# Substitutions in a nanobody against a Variovorax DUF1488 protein

The starting design was a 113-residue nanobody (VHH) that could not be placed with any certainty on its target, a DUF1488 family protein from an unclassified Variovorax. All structures and outcomes described here came from computation, and none was measured in the laboratory.

Target sequence: MAQAIYCFDTATVRFPIYPDGHTRVIAEIGEDPLRDLFGASGGGDSLVAAYVRNAAVIDERALELHRRGARPVLLETQDFALSRPKTPTERFARPGTAVACS

Starting design: EVQLVESGGGVVQPGGSLRLSCVASRIDYSIKLMAWYRQTPGNQRDWLATIFSSGGLNYADSVKGRFTVSRDNAKNTVYLQMNSLRPEDTALYYCRDPILGYWGQGTLVTVSS

A model of the two together, with the target as the first chain:
Amino acid sequence: MAQAIYCFDTATVRFPIYPDGHTRVIAEIGEDPLRDLFGASGGGDSLVAAYVRNAAVIDERALELHRRGARPVLLETQDFALSRPKTPTERFARPGTAVACS
Amino acid sequence: EVQLVESGGGVVQPGGSLRLSCVASRIDYSIKLMAWYRQTPGNQRDWLATIFSSGGLNYADSVKGRFTVSRDNAKNTVYLQMNSLRPEDTALYYCRDPILGYWGQGTLVTVSS
């Protein structure tokens, strides 16, 4: 997905996924997996670039979490360690005004 | 506590090959997710590759096509096969468990003509 942004307030890259090909759902990935697994080396631009370069892997994992009921869909490093989905994070879909990014 | 031990470094001519190993020290620890890095003096460690628990692989553009990561679960070992080595591949090579944050001590690879 080409329309990803870095959100300073949450320290995540937010990106859209389309579970049914039509419905837009916003997922997030933390800085740690982007740096530790996907080679990001700097600030927000580098983090977004790491997402874009690896979107196939990251989107697929986010879709899996969404299919298993995770709300919000937030990817951390441990979410890439297992082939089976983890228990969703404690955050439900109210990350502040959720769509606001600095 | 887990210790990661890299080995297999050495001196090789350009165009040569080396295979690095990363072994976890505890028998009750299974390597699930592992990343390889390298570092030259005065620089940050550069990410090279990740092997996922599924067996999936991701490589930095600078090494794609020349380096291959593999895993032997029976030996609790991850390998980095380095082919077509170049002088710019000279570095200290590290493996890392990204979940627990453990680093190995590094193994030196020198590619010199």

Numbering runs sequentially along each chain and follows no antibody scheme. Every substitution was made in the binder, on the best design so far.

## Round 1: P98K

Lysine replaced P98 in CDR3, whose partners were unknown because the starting design had no reliable pose. The predicted effect was negative. The variant could not be placed either, so no contact explained the result, and proline stayed.

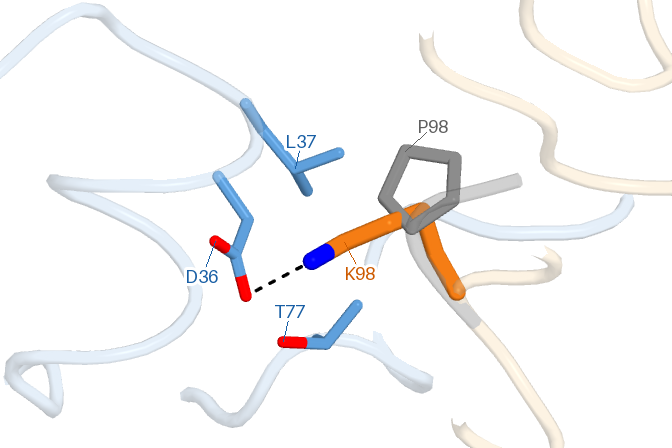
P98K near target D36, L37 and T77, with the old side chain in gray, the new one in orange and target residues in blue. The close-ups each come from a single predicted structure, whose polar contacts are dashed; a bond that most other predictions lack is treated as absent in the text.

## Round 2: L33T

L33 in CDR1, also without assignable contacts, became the smaller, polar threonine. This was computed to be unfavorable, and leucine was kept. The pose remained uncertain, leaving the cause open.

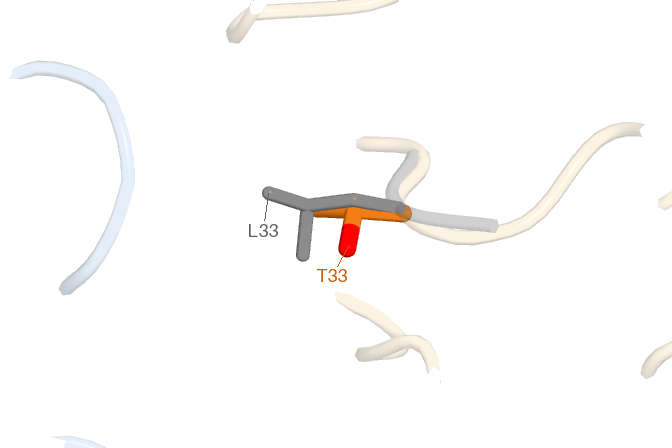
L33T, with the old binder laid onto the new pose and no target residue near enough to draw.

## Round 3: L33F and T50F

Phenylalanine replaced both L33 and the CDR2 residue T50, neither of which had known partners. The pair was expected to hurt and was dropped. No dependable pose emerged, and the effects of the two added rings could not be separated in this round.

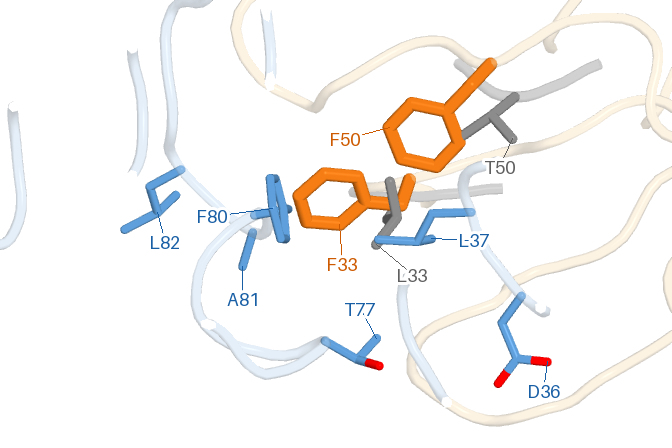
L33F and T50F with target D36, L37, T77, F80, A81 and L82.

## Round 4: I99V

In CDR3, I99, whose surroundings were undefined, was shortened to valine. The predicted effect was about neutral, and isoleucine stayed. Both side chains are hydrophobic and branch at the beta carbon, which may explain the tolerance, although the pose was still unresolved.

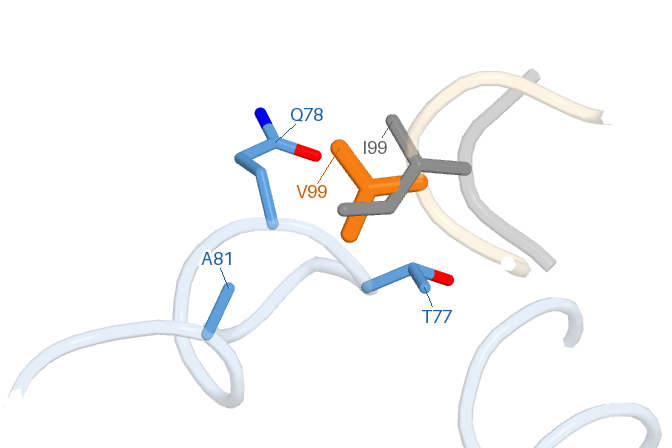
I99V with target T77, Q78 and A81.

## Round 5: L33F

L33, still without defined contacts, was changed to phenylalanine alone. The substitution was computed to be unfavorable and was discarded. With threonine also falling short, leucine's size and shape may have suited the position, but there was no trustworthy pose to show why.

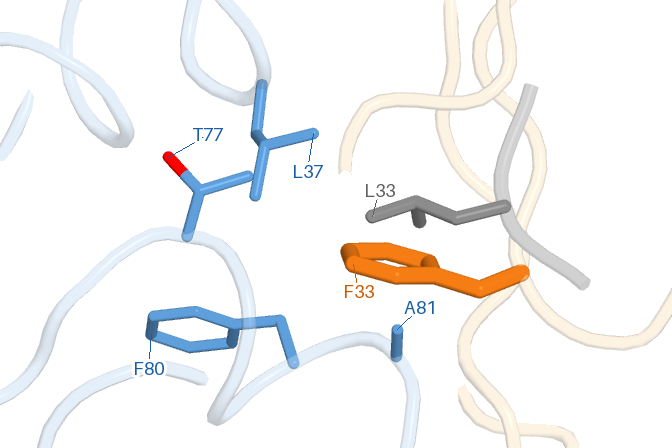
L33F with target L37, T77, F80 and A81.

## Round 6: F52N

Asparagine took the place of F52 in CDR2, whose partners were likewise unknown. The predicted effect was negative, so the starting design remained the best design so far. Lost hydrophobic surface was a possible cause, though the binder's position stayed uncertain.

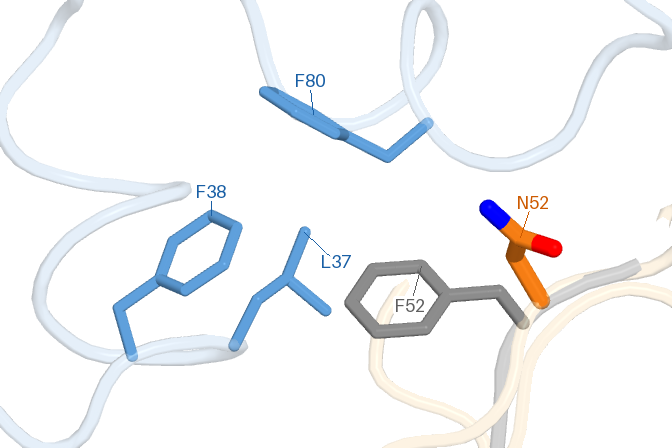
F52N with target L37, F38 and F80.

## Round 7: S54D and P98F

S54 in CDR2 became aspartate and P98 became phenylalanine; neither old residue had established contacts. Together they were computed to be favorable, and both were carried forward.

The binder now had a credible pose. Its D54 formed a salt bridge with R84 in a target loop, while F98 lay against the target's helical residues D36, L37 and T77. The charge pair, the added nonpolar surface or both may have settled the complex.

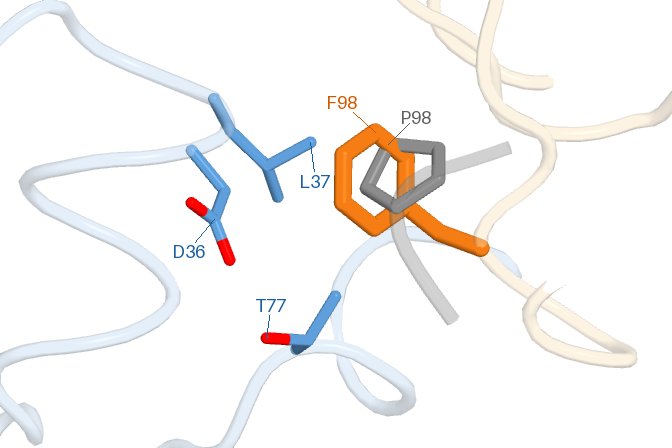
P98F with target D36, L37 and T77.

## Round 8: A35V, S53D and R96S

Valine replaced A35 in CDR1, aspartate replaced S53 in CDR2, and serine replaced R96 in CDR3. A35 had only grazed target D36, whereas R96 had formed a salt bridge with it. S53 had rested on target A81 and hydrogen-bonded to the backbone of target A81 and L82.

The combination was expected to hurt badly and was rejected. The pose became uncertain again. Removing the salt bridge and putting a negative charge near backbone carbonyls were both plausible causes, but neither was tested alone.

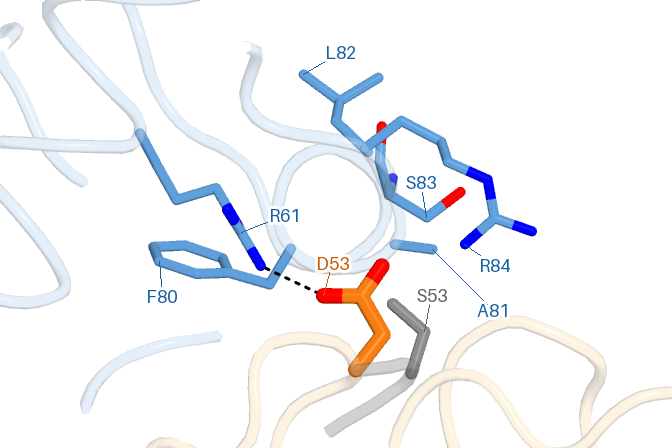
S53D with target R61, F80, A81, L82, S83 and R84.

## Round 9: F52S

F52, whose ring sat against target F38 and F80, was cut down to serine. The predicted effect was strongly negative, and phenylalanine stayed. The variant had no reliable placement, probably because a small polar side chain could not cover those two aromatic residues.

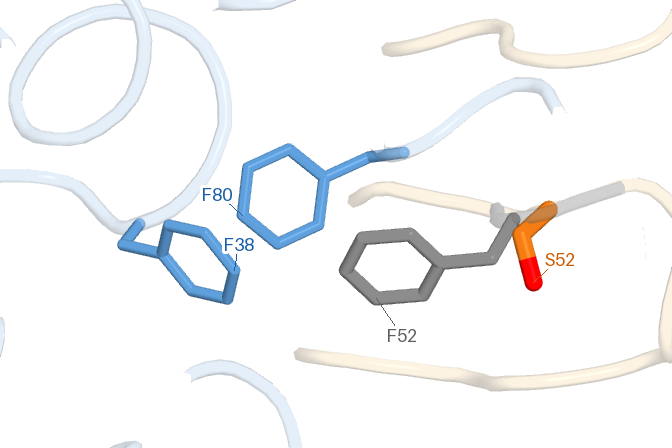
F52S with target F38 and F80, the variant laid onto the earlier design's pose.

## Round 10: S53G

Glycine replaced S53, removing the side chain of a residue that hydrogen-bonded to the backbone of target A81 and L82. This was computed to be highly favorable and gave the best design so far.

G53 made a backbone-to-backbone hydrogen bond with target F80, and binder L33 gained contact with target T77. Having no side chain probably let CDR2 approach the target's main chain more closely. A well-placed backbone can be worth more than a side chain's hydrogen bonds.

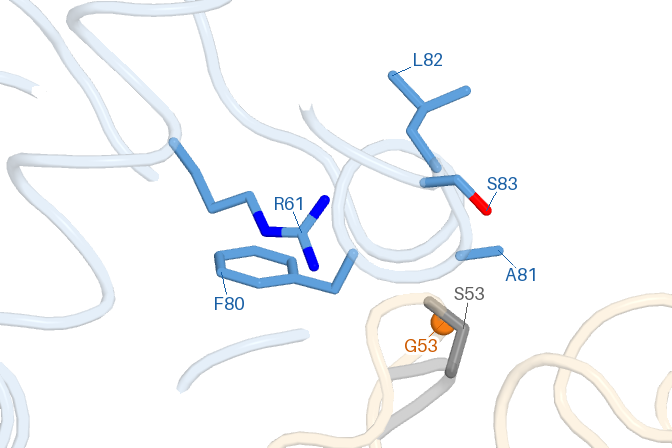
S53G with target R61, F80, A81, L82 and S83.

## Round 11: F52L

F52, by now touching target F38, V57 and F80, became leucine. The substitution was expected to hurt and was not kept.

Of those partners, L52 retained only F80. Binder N58 gained contact with target F38 but lost its hydrogen bond to target N54, and binder D54 lost its salt bridge to target R84. In this background, leucine seemed to fill the hydrophobic patch less completely and to disturb its neighbors.

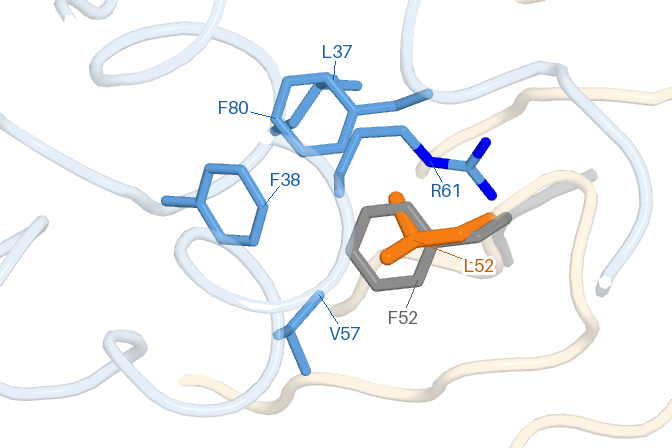
F52L with target L37, F38, V57, R61 and F80.

## Round 12: N58V

N58 in CDR2, hydrogen-bonded to target N54, was exchanged for valine. The predicted effect was positive, and V58 was carried forward.

The valine nestled against target F38 and V57. Binder F52 also reached target L37, while binder I99 eased away from target A81. Extending the nonpolar contact apparently outweighed the lost hydrogen bond, a reasonable trade where water can satisfy the polar partner instead.

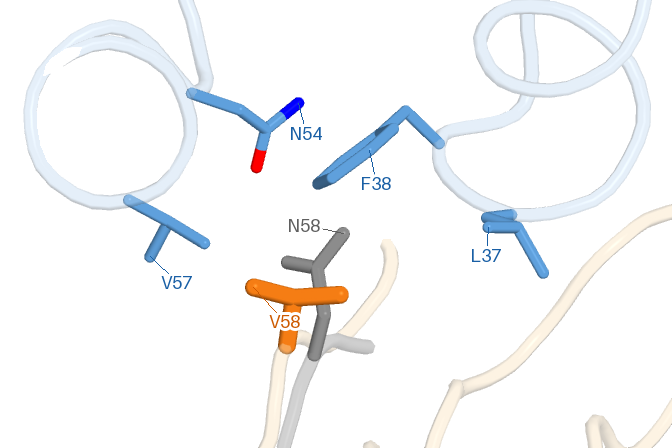
N58V with target L37, F38, N54 and V57.

## Round 13: G56R and F98I

G56 in CDR2, which just brushed target R61, became arginine, and F98, which covered target D36, L37 and T77, became isoleucine. The pair was computed to be unfavorable and was set aside.

R56 lay against target E60 and formed a salt bridge with it. However, I98 did not reach target T77, and the binder's framework residue W47 lost its hydrogen bond to the backbone of target L37. These losses may have outweighed the new charge pair.

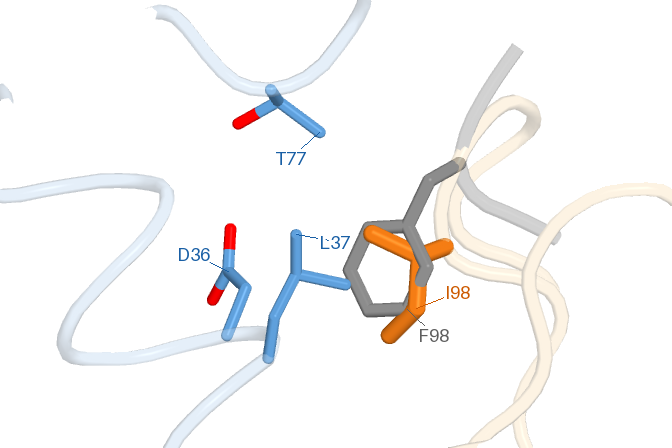
F98I with target D36, L37 and T77.

## Round 14: I99L

I99, in only glancing contact with target A81, was replaced by its isomer leucine. The predicted effect was strongly negative, so isoleucine stayed.

L99 met target L37, and the pose shifted. Binder W47, F52 and V58 gained contacts with target A56, R61 and E60, respectively. Meanwhile binder L33 left target T77 and A81, and binder Y37 lost its hydrogen bond to the backbone of target D36. Since valine had been tolerated, albeit in the starting design, beta branching here may have helped to shape CDR3.

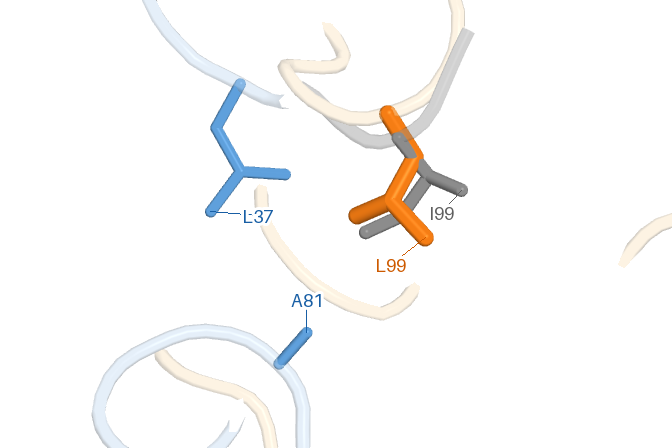
I99L with target L37 and A81, the old binder laid onto the new pose.

## Round 15: G56V and F98V

Valine replaced both G56, at the edge of target R61, and F98, which rested on target D36, L37 and T77. This was expected to hurt greatly, and neither substitution was kept. The binder could no longer be placed with confidence, so contacts could not show which valine was responsible.

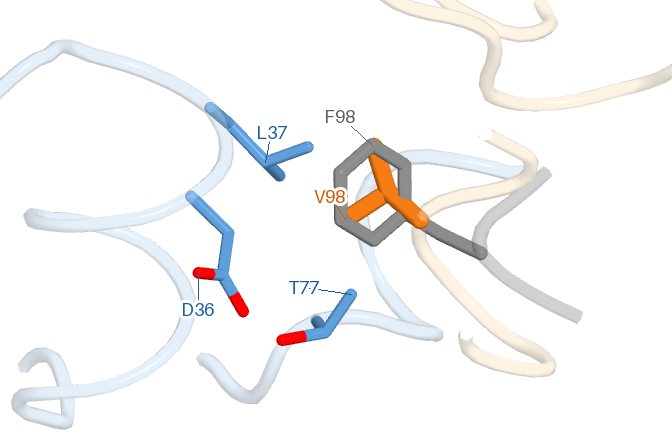
F98V with target D36, L37 and T77, the variant laid onto the earlier design's pose.

## Round 16: G53T and F98V

G53, whose backbone hydrogen-bonded to target F80 and S83, became threonine, while F98, on target D36, L37 and T77, again became valine. The result was computed to be unfavorable, and the best design so far was unchanged.

T53 touched target A81 and bonded to its backbone, much as serine had, and V98 reached only target L37. Binder I99 regained target A81, but binder L33 lost target T77 and binder W47 lost its hydrogen bond to target L37. A side chain at position 53 may have undone the close approach allowed by glycine, though F98V could also have contributed.

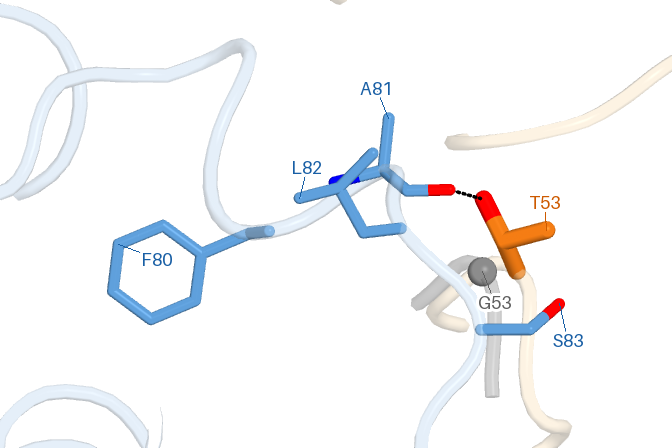
G53T with target F80, A81, L82 and S83.

## Round 17: F52L, G56T and F98P

F52, in contact with target L37, F38, V57 and F80, became leucine. G56, skimming target R61, became threonine, and F98, on target D36, L37 and T77, reverted to proline. The predicted effect was positive, and all three were carried forward.

L52 sat against target L37 and F80, T56 against target V57, and P98 against target L37. Binder K32 gained contact with target A81, although binder Y37 and W47 lost their hydrogen bonds to the target backbone.

F52L alone had been computed to be unfavorable in round 11, before V58 was present. Now binder T56 and V58 covered target V57 and F38, the residues leucine missed, so the three may have shared the work of the ring. No single substitution could be given the credit.

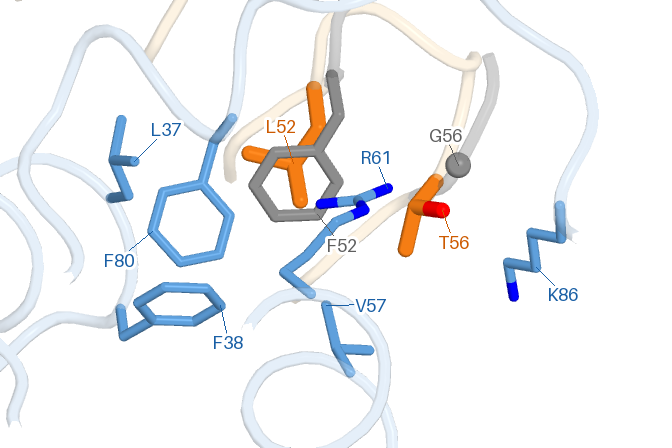
F52L and G56T with target L37, F38, V57, R61, F80 and K86.

## Round 18: V58Y

V58, lying against target F38, was enlarged to tyrosine. This was computed to be highly unfavorable, and valine stayed.

Y58 touched target F38, N54 and V57, binder Y37 recovered its hydrogen bond to the backbone of target D36, and binder P98 reached target T77. Binder T56, however, lost target V57. The ring may have crowded out the threonine, but the contacts did not explain so large a setback.

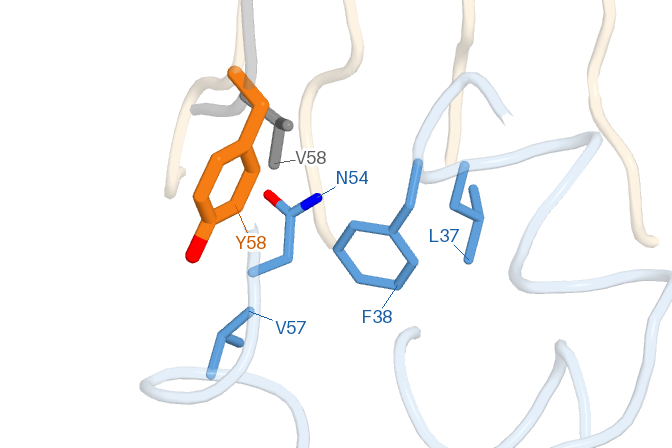
V58Y with target L37, F38, N54 and V57.

## The final design and what the target wants

The best design overall came from round 17 and carried F52L, S53G, S54D, G56T and N58V. Relative to the start, their combined predicted effect was strongly positive, and the interface was modelled with confidence.

Final design: EVQLVESGGGVVQPGGSLRLSCVASRIDYSIKLMAWYRQTPGNQRDWLATILGDGTLVYADSVKGRFTVSRDNAKNTVYLQMNSLRPEDTALYYCRDPILGYWGQGTLVTVSS

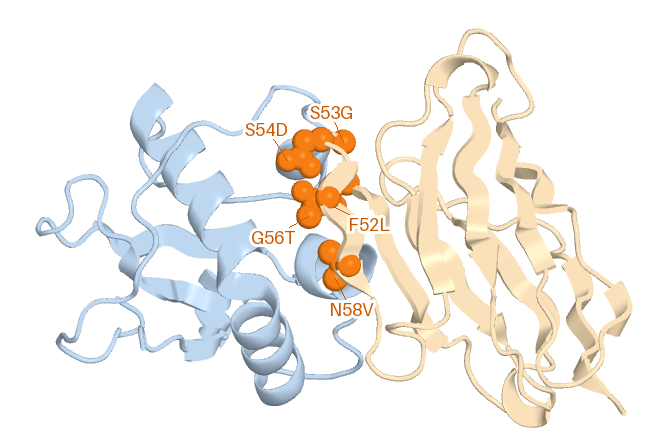
The whole final complex, with the target in pale blue, the binder in pale orange and side chains that differ from the start as orange spheres.

The predictions favored a binder that covered the largely nonpolar surface formed by target L37, F38, V57, T77, F80 and A81, mostly with medium-sized side chains. Binder L33 lay on target T77, F80 and A81, with binder K32 also touching A81. In CDR2, L52 covered target L37 and F80, T56 met target V57, and V58 met target F38. Binder W47 spanned target L37 to G39, while binder T50 and P98 also contacted target L37, the threonine hydrogen-bonding to its backbone.

Around that core, the predictions favored glycine at binder position 53, bonded backbone to backbone with target F80, and complementary charges. Binder R96 paired with target D36. Binder D54, first paired with target R84, ended in a salt bridge with target R61 and a backbone hydrogen bond with target L82.

The predictions argued against small polar residues at binder position 52, threonine or phenylalanine at 33, tyrosine at 58, lysine at 98 and leucine at 99. They also disfavored a side chain at 53 and, less certainly because it was never tested alone, the loss of R96. The choice between phenylalanine and a smaller nonpolar residue at 52 and 98 appeared to depend on the rest of the interface, where a good collective fit mattered more than added contacts.